# Side-chain replacements in a nanobody against a Crenobacter DUF934 protein

The starting design was a 121-residue nanobody, modelled with its CDR loops and one framework face against a DUF934 domain-containing protein from Crenobacter.

Target: MHNLVKEGVPAEDAWQLVREGEGELPAGDLILPLARFVSGERAPHGRTAAWFAPDDDPLAAAADVLALPLLAVDFPAFTDGRGYSVGRLLRERRAFAGELRAIGDVQRDQLHFLHQVGFDSFAIRADLNAADAAGALADFSAGCQTSWRRRQGRGLHV

Starting design: QVQLVETGGGSVQAGDSLTLSCAASERISNLDVMGWYRQVPGKEREPVAALNGGSGTPNYADSVEGRFTISRDNAKNTMYLRMSSLKPEDTAVYYCAALRIDSSHGAHIYWGQGTQVTVSS

Predicted starting complex, target first:
Amino acid sequence: MHNLVKEGVPAEDAWQLVREGEGELPAGDLILPLARFVSGERAPHGRTAAWFAPDDDPLAAAADVLALPLLAVDFPAFTDGRGYSVGRLLRERRAFAGELRAIGDVQRDQLHFLHQVGFDSFAIRADLNAADAAGALADFSAGCQTSWRRRQGRGLHV
Amino acid sequence: QVQLVETGGGSVQAGDSLTLSCAASERISNLDVMGWYRQVPGKEREPVAALNGGSGTPNYADSVEGRFTISRDNAKNTMYLRMSSLKPEDTAVYYCAALRIDSSHGAHIYWGQGTQVTVSS
Repeated sequence: MHNLVKEGVPAEDAWQLVREGEGELPAGDLILPLARFVSGERAPHGRTAAWFAPDDDPLAAAADVLALPLLAVDFPAFTDGRGYSVGRLLRERRAFAGELRAIGDVQRDQLHFLHQVGFDSFAIRADLNAADAAGALADFSAGCQTSWRRRQGRGLHV
Repeated sequence: QVQLVETGGGSVQAGDSLTLSCAASERISNLDVMGWYRQVPGKEREPVAALNGGSGTPNYADSVEGRFTISRDNAKNTMYLRMSSLKPEDTAVYYCAALRIDSSHGAHIYWGQGTQVTVSS
């Protein structure tokens, strides 16, 4: 999906999301289902990242998962709050330092709360406007920044 | 179910101060995020300020940083937004909002009814 908000602004998305399904992996930087990454699959020509379904367990994630440059968390519906818990555990209990992305049914009114929990990029639902959604974060410098200093000093929020 | 009730809105002149209160029906220390949004008619609601429920760390929109202060009183189950150096551009309906995360039942965002703030030049 290309409706990305990152650093409080609309951004170009280098990553391609691979949903559960059949077929060969495409070229490029890929966000794989966690199970496919754990089974040993990797992007054939690019970087590999992984996404957690709401029922995937962040506390069981191995070191190679936590070393990835990006982890995403799926929100199948905006009312499904399990992803908030997954994201919070990745940040607070597993000390994940990379890019933490919300994907799926991600809408404007959630962004501020997702950001406060530890998410720092947001793939906005395809039928919504990322520029409008970014307005929820664009002039929120302390919160939008979740500041690189606060993330560098992560113990302050754990 | 968390209930949030805003009070303290009103009409003031530019440069004045006003403090909004948000009373919660449960302990505010159990809420994962509490904050204030505002909405100008015809525009989307926008966040103004927030407190992380655990750390108490405040965050502010750029347009209000240095002028507004969010705080809480756990004993009174109340969050506050102290607004100083008010400008006509701060005119809006202000909403209290909270996020509660429950890994078994998901997350819930609760909203108050809103309180009007009007700032005259």

Numbering is sequential along each chain and follows no antibody scheme. All structures and binding changes were computed rather than measured.

The binder's CDR3 lay across the target helices bearing Tyr84 and Phe113. In CDR1, Asp32 formed a salt bridge with target Arg88, and Val33 rested against target Phe113 and Gln116. In the framework, Arg45 paired with target Asp109, while Pro47 sat against target His112, Ala136 and Phe140. Each variant was built on the best design up to that point, called the template.

## L99G

With L99G, predicted binding deteriorated relative to the starting design. Leu99, in the binder's CDR3, had rested against target Tyr84 and Phe113, whereas the glycine variant could not be placed reliably. Removing the side chain probably left a gap beside both aromatic rings. Leucine was kept.

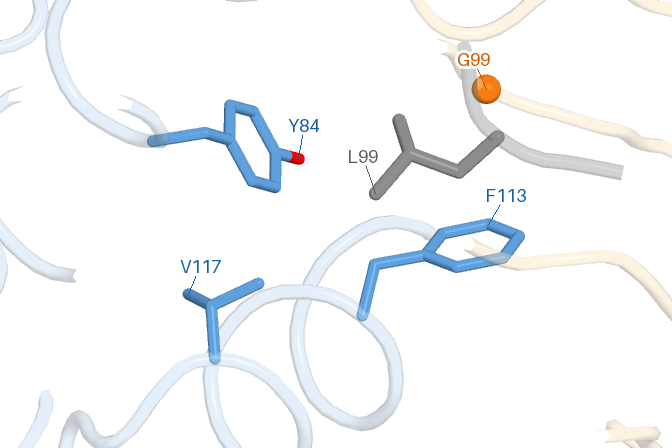
L99G beside target Tyr84, Phe113 and Val117, with the old side chain gray, the new residue orange and target residues blue. Only one of the repeated predictions is pictured each time, with dashes for its possible hydrogen bonds; the description keeps to bonds found in a majority of the models.

## T57F and I109Y

The modelled interface with T57F and I109Y was far better than the template's. In CDR2, Thr57 had touched target Arg150; Phe57 lay against target Ser147 and Arg151 and made a backbone hydrogen bond with Gln116. In CDR3, Ile109 had reached only target Phe113. Tyr109 kept that contact, added target Phe78 and Gln110, and hydrogen-bonded to Tyr84 and the Phe78 backbone.

Elsewhere, binder Asn52 gained a hydrogen bond to target Gln116, and binder Tyr37 traded target Phe113 for His112. The larger rings plausibly filled the interface better, though this variant could not separate their contributions. Both were carried forward.

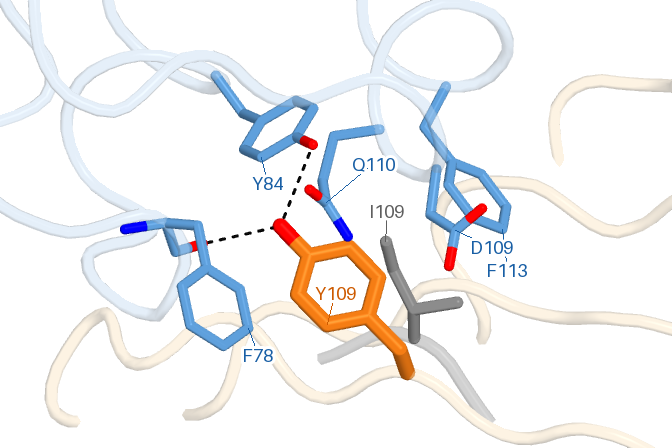
I109Y among target Phe78, Tyr84, Asp109, Gln110 and Phe113.

## D32Y and N59K

Benchmarked against the template, the D32Y and N59K variant ranked far lower for predicted binding. Binder Asp32 had paired with target Arg88, while Asn59 in CDR2 only grazed a patch including target His115 and Gln116. No dependable arrangement emerged for the variant. Losing the acid or adding a lysine near an arginine-rich surface could each have hurt, and neither replacement was kept.

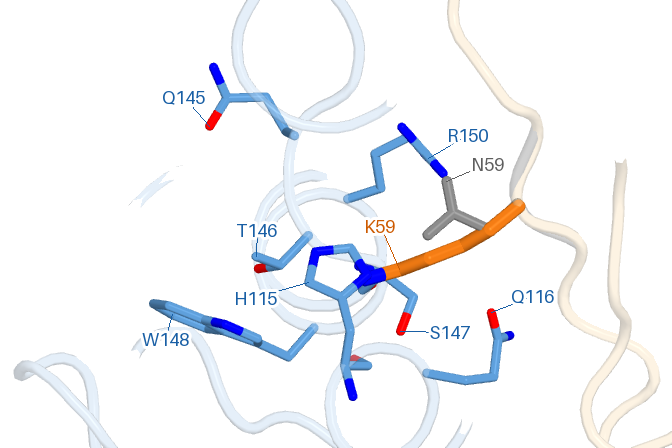
N59K laid onto the earlier design's pose, near target His115, Gln116, Ser147 and Arg150.

## H105G

Following H105G, the complex was predicted to be more stable. His105 in CDR3 had leaned on target Arg82 and shared a main-chain hydrogen bond with Gly81. Gly105 bonded backbone to backbone with both, although binder Ala107 lost contact with target Tyr84. Glycine's flexibility may have let the loop settle against the start of this helix. The variant became the template.

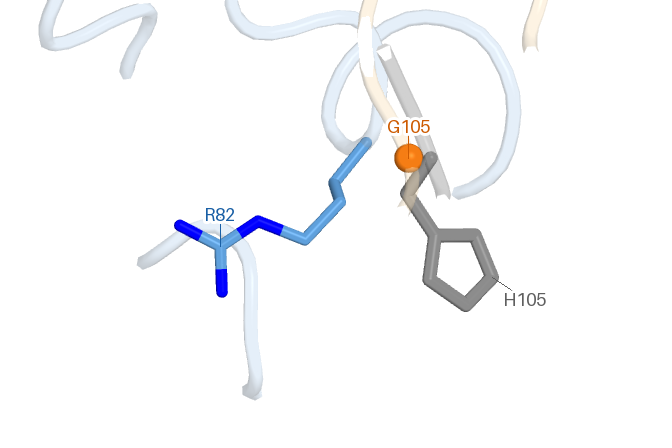
H105G next to target Arg82.

## N52T

For N52T, computed binding stayed about level with the template. Asn52 in CDR2 had hydrogen-bonded to target Gln116, which the shorter threonine scarcely reached. The backbone hydrogen bond between binder Asp32 and target Arg88 also disappeared, suggesting that neither bond was essential here. The template kept asparagine.

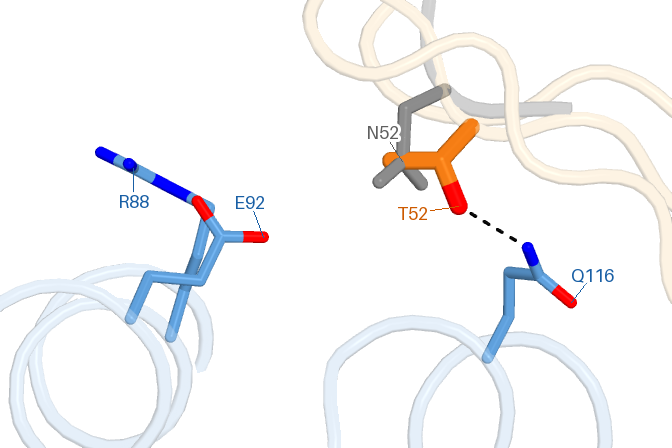
N52T with target Arg88, Glu92 and Gln116.

## G106Q

The predicted interface for G106Q was about as good as the template's. At this CDR3 position, glycine and glutamine alike only brushed target Thr79 and Gly81, so the added side chain apparently found no useful partner. Binder Asp32 again lost its backbone bond with target Arg88. The replacement was not adopted.

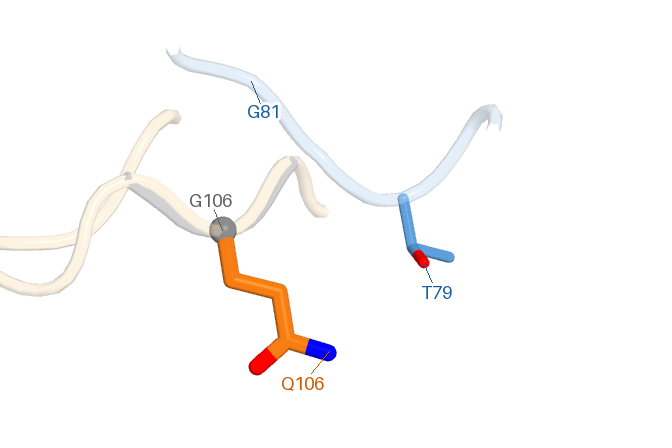
G106Q near target Thr79 and Gly81.

## A97P and Y109V

Against the template, the A97P and Y109V variant ranked far lower for expected binding. In CDR3, Ala97 had made only glancing contact with target Phe113, while Tyr109 engaged target Phe78, Tyr84, Gln110 and Phe113. The variant's placement was uncertain. Valine lacks tyrosine's reach and hydroxyl, and proline may have distorted the strand entering the loop. Both were dropped.

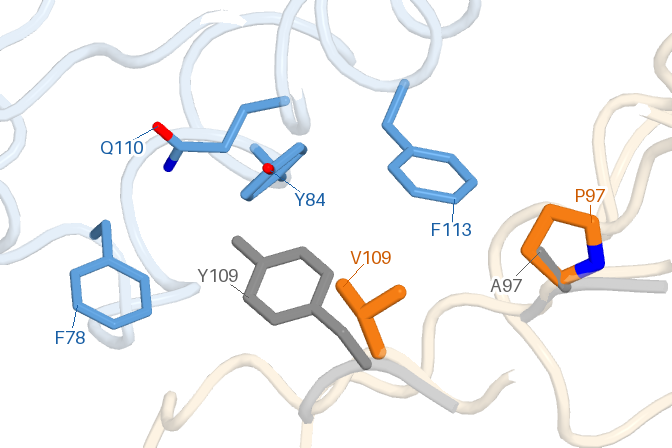
Y109V and A97P with target Phe78, Tyr84, Gln110 and Phe113.

## A50S and Y109L

After A50S and Y109L, the modelled complex was far less stable. Ala50 in CDR2 had sat against target His112 and Gln116, but the new contacts could not be assigned with confidence. Leucine cannot reproduce the side-chain hydrogen bonds of binder Tyr109, and serine may have put a hydroxyl where a methyl fitted better. Either could account for the loss, and the template stood.

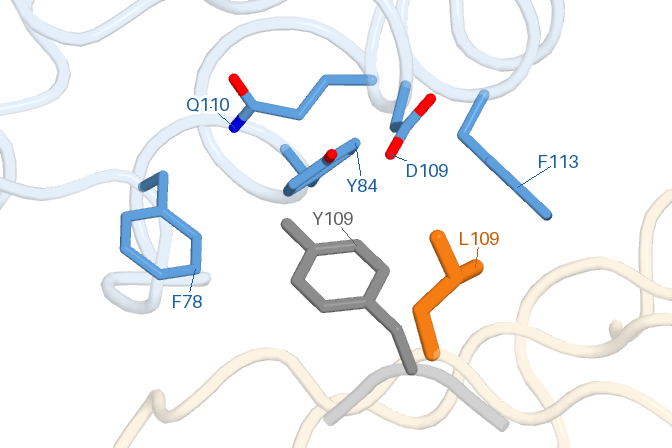
Y109L among target Phe78, Tyr84, Asp109, Gln110 and Phe113.

## L99W

With L99W, predicted binding deteriorated sharply. Binder Leu99 had fitted against target Tyr84 and Phe113, but the tryptophan variant found no convincing fit. Its double ring was probably too bulky. Together with the glycine result, this suggested a space suited to a medium-sized side chain, and leucine stayed.

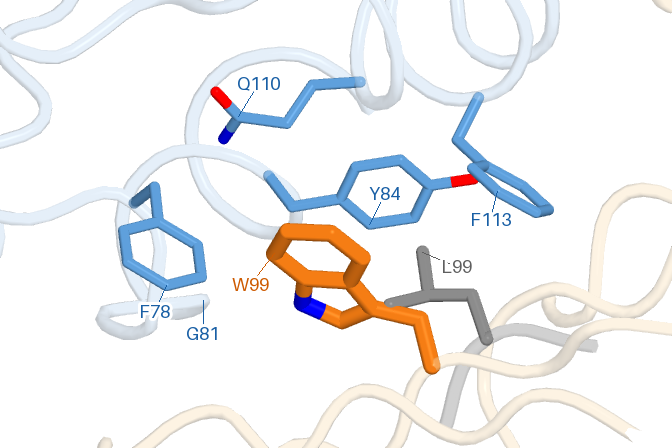
L99W with target Phe78, Tyr84, Gln110 and Phe113.

## Y109F

The computed interface for Y109F was worse than the template's. Binder Phe109 still touched target Phe78, Gln110 and Phe113, but the hydrogen bonds to Tyr84 and the Phe78 backbone were gone. Binder Asp32 also lost its bond with target Arg88, and binder Ala61 its contact with target Asp139. Since only a hydroxyl had been removed, this variant pointed to a role for that group beyond the ring's packing. Tyrosine was retained.

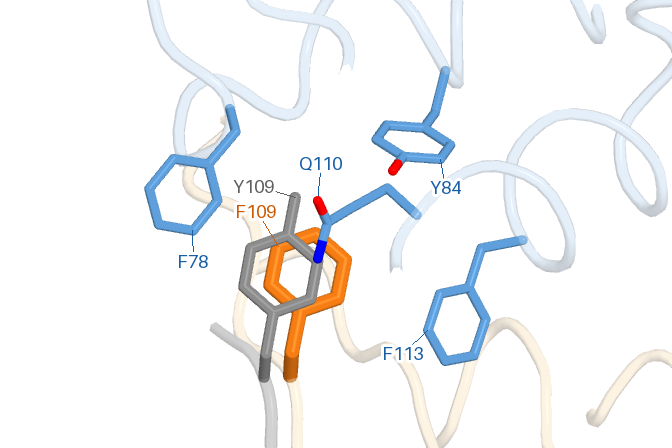
Y109F beside target Phe78, Tyr84, Gln110 and Phe113.

## F57I and L99M

Compared with the template, the F57I and L99M variant ranked lower for predicted binding. Binder Ile57 kept phenylalanine's contact with target Arg151 but lost Ser147. Binder Met99 touched target Tyr84 and Phe113, as leucine had. The cost may have come from reduced coverage in CDR2 or from methionine's greater flexibility. Neither replacement went forward.

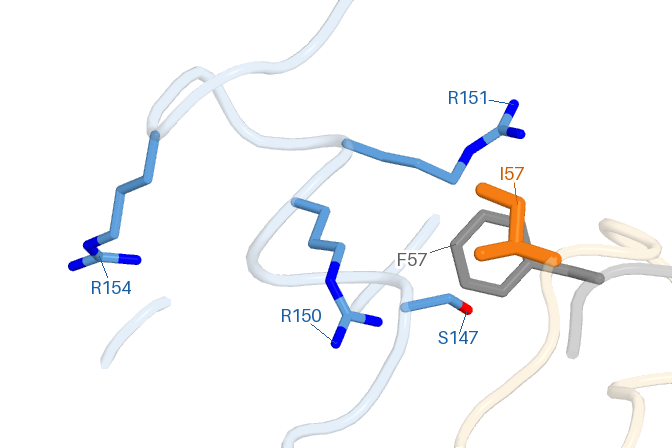
F57I near target Ser147, Arg150, Arg151 and Arg154.

## A98L and A107S

Following A98L and A107S, the complex was expected to be far less stable. In CDR3, Ala98 had skimmed target Phe113, and Leu98 made no consistent target contact. Binder Ser107 kept alanine's main-chain bond with target Thr79 and added hydrogen bonds to the Phe78 and Thr79 backbones. Binder Asp32 and Ala61 lost interactions with target Arg88 and Phe140, respectively.

These contacts did not explain so large a decline, though crowding within the loop was possible. Both alanines stayed.

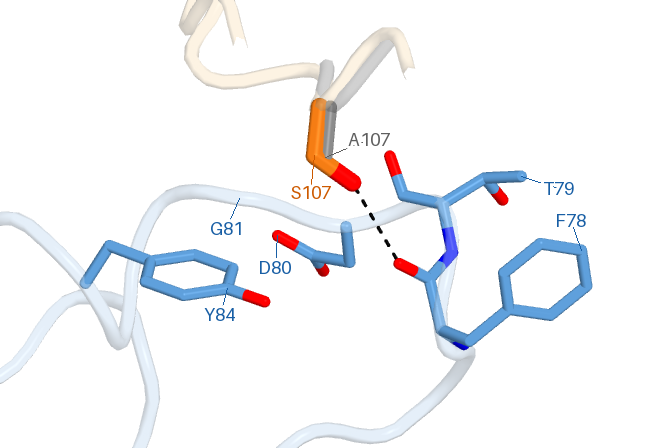
A107S alongside target Phe78, Thr79, Asp80, Gly81 and Tyr84.

## F57M and L99E

For F57M and L99E, modelled binding fell far below that of the template. The variant had no trustworthy bound arrangement. Glutamate would put a charge where binder Leu99 had met target Tyr84 and Phe113, probably at a high cost in lost hydration. Methionine also removed the ring that had lain against target Ser147 and Arg151, so the effects could not be separated. Both were discarded.

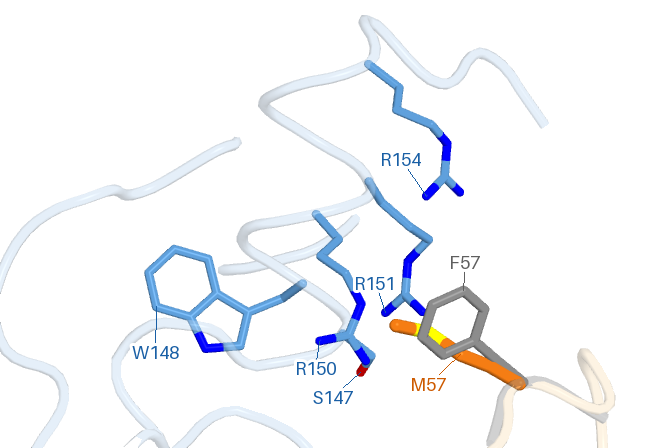
F57M laid onto the earlier design's pose, near target Ser147, Trp148, Arg150 and Arg151.

## I101V and Y109T

The predicted interface with I101V and Y109T was far worse than the template's. In CDR3, Val101 preserved isoleucine's contacts with target Gly81 and Tyr84. Binder Thr109 reached only target Phe113, giving up tyrosine's hydrogen bonds and its packing against Phe78 and Gln110. Binder Asp32 also lost its bond with target Arg88. Position 109 looked the likelier cause, although it was not isolated. The template was unchanged.

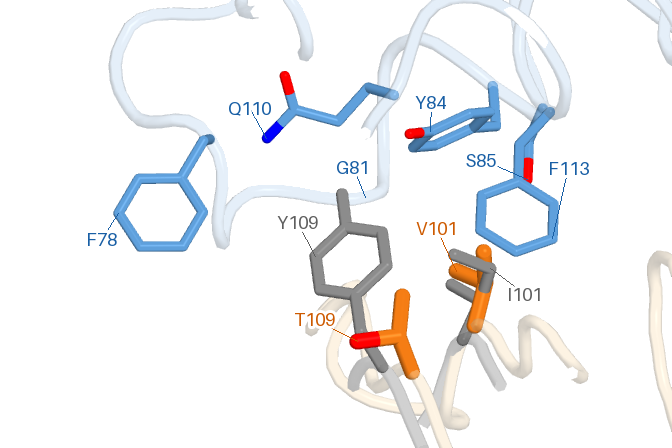
Y109T and I101V with target Phe78, Gly81, Tyr84, Gln110 and Phe113.

## D32I and N52L

Benchmarked against the template, the D32I and N52L variant ranked about equally for computed binding. Binder Ile32 hardly touched target Arg88, which now made its backbone hydrogen bond with binder Gly53. Binder Leu52 exchanged a hydrogen bond to target Gln116 for packing against Arg88, Gln116, Val117 and Arg151. A salt bridge between framework Glu44 and target Arg108 was lost. New packing may have offset the polar losses, but the pair was not adopted.

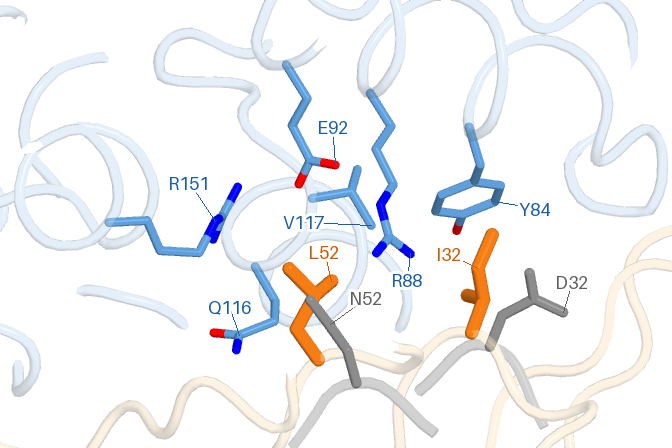
N52L and D32I near target Arg88, Gln116, Val117 and Arg151.

## A107T

After A107T, the complex was predicted to be far less stable. Binder Ala107 had nestled against target Thr79, joined by a main-chain hydrogen bond. The threonine variant could not be positioned reliably. A branched side chain may have obstructed this close approach of the backbones, and alanine was kept.

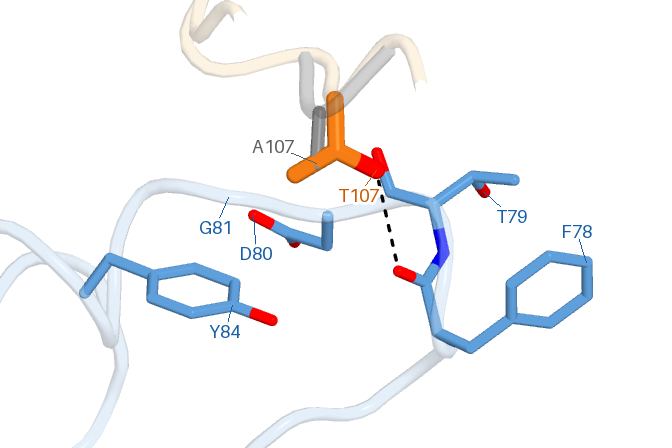
A107T beside target Phe78, Thr79, Asp80, Gly81 and Tyr84.

## D32E

With D32E, predicted binding improved on the template. Binder Asp32 had by now been making a backbone hydrogen bond with target Arg88, and Glu32 restored a salt bridge there. The extra methylene probably brought the charge within easier reach. Farther away, framework Asp62 gained contacts with target Phe140 and Ser141. This variant became the template.

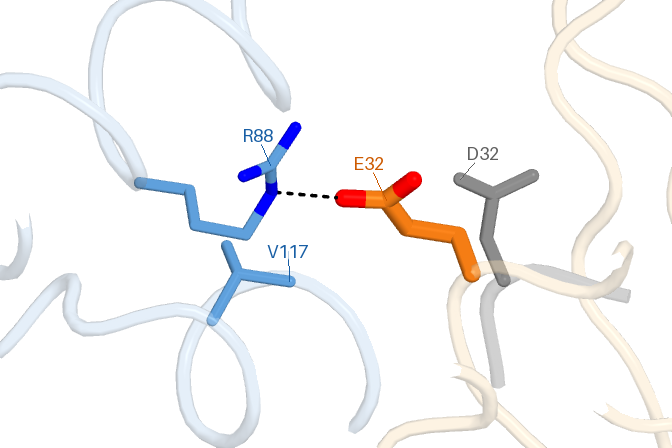
D32E with target Arg88 and Val117.

## N52T and G106Q

The modelled interface for N52T with G106Q was worse than the template's. Binder Thr52 still touched target Gln116 but hydrogen-bonded to Glu92 instead, while binder Gln106, like glycine, only grazed target Thr79 and Gly81. The nanobody shifted: its Pro47 left target His112 and Ala136, and its Phe57 lost the backbone bond with target Gln116.

Each replacement had been roughly neutral alone on the Asp32 template. The shift could therefore have reflected their combination or the presence of Glu32. Neither was kept.

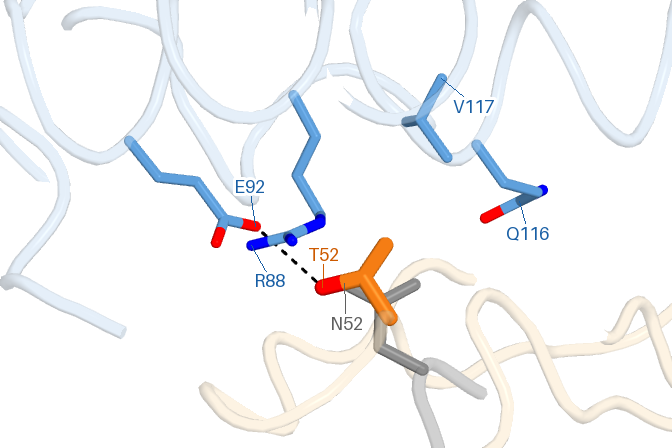
N52T among target Arg88, Glu92, Gln116 and Val117.

## The final design

The best design carried T57F, I109Y, H105G and D32E. Its predicted binding was far better than that of the starting design, and its interface was modelled with confidence.

Final design: QVQLVETGGGSVQAGDSLTLSCAASERISNLEVMGWYRQVPGKEREPVAALNGGSGFPNYADSVEGRFTISRDNAKNTMYLRMSSLKPEDTAVYYCAALRIDSSGGAHYYWGQGTQVTVSS

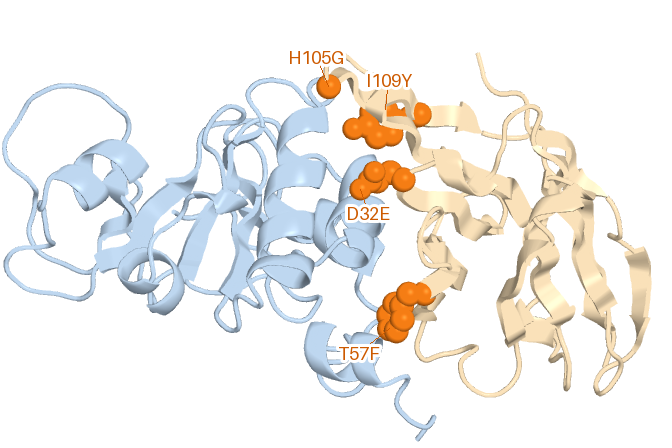
The whole final complex, with the target pale blue, the binder pale orange and side chains that differ from the start as orange spheres.

## What this target wants from a binder

The predictions favor a closely fitted CDR3 against target Phe78, Tyr84 and Phe113. Tyrosine suits binder position 109, where it supplies both a ring and a hydrogen-bonding hydroxyl, and leucine gives position 99 a hydrophobic side chain of moderate size. Small residues, glycine at 105 and alanine at 107, appear to let the loop pair with the target backbone between Thr79 and Arg82.

Outside CDR3, the predictions favor glutamate at binder position 32, facing target Arg88. Phenylalanine at 57, beside target Arg151, also appears useful, although that position was never changed alone. Binder positions 52 and 106 tolerated some replacements without gain. Framework Arg45, Pro47 and Asp62 extend the modelled interface to target Asp109, His112 and Asp139 through Ser141, but were not varied.

The predictions argue against glycine or tryptophan at binder position 99, and probably a charge there too. They also disfavor threonine at 107, removing the hydroxyl at 109, and assuming that individually neutral replacements will stay neutral when combined on a new template.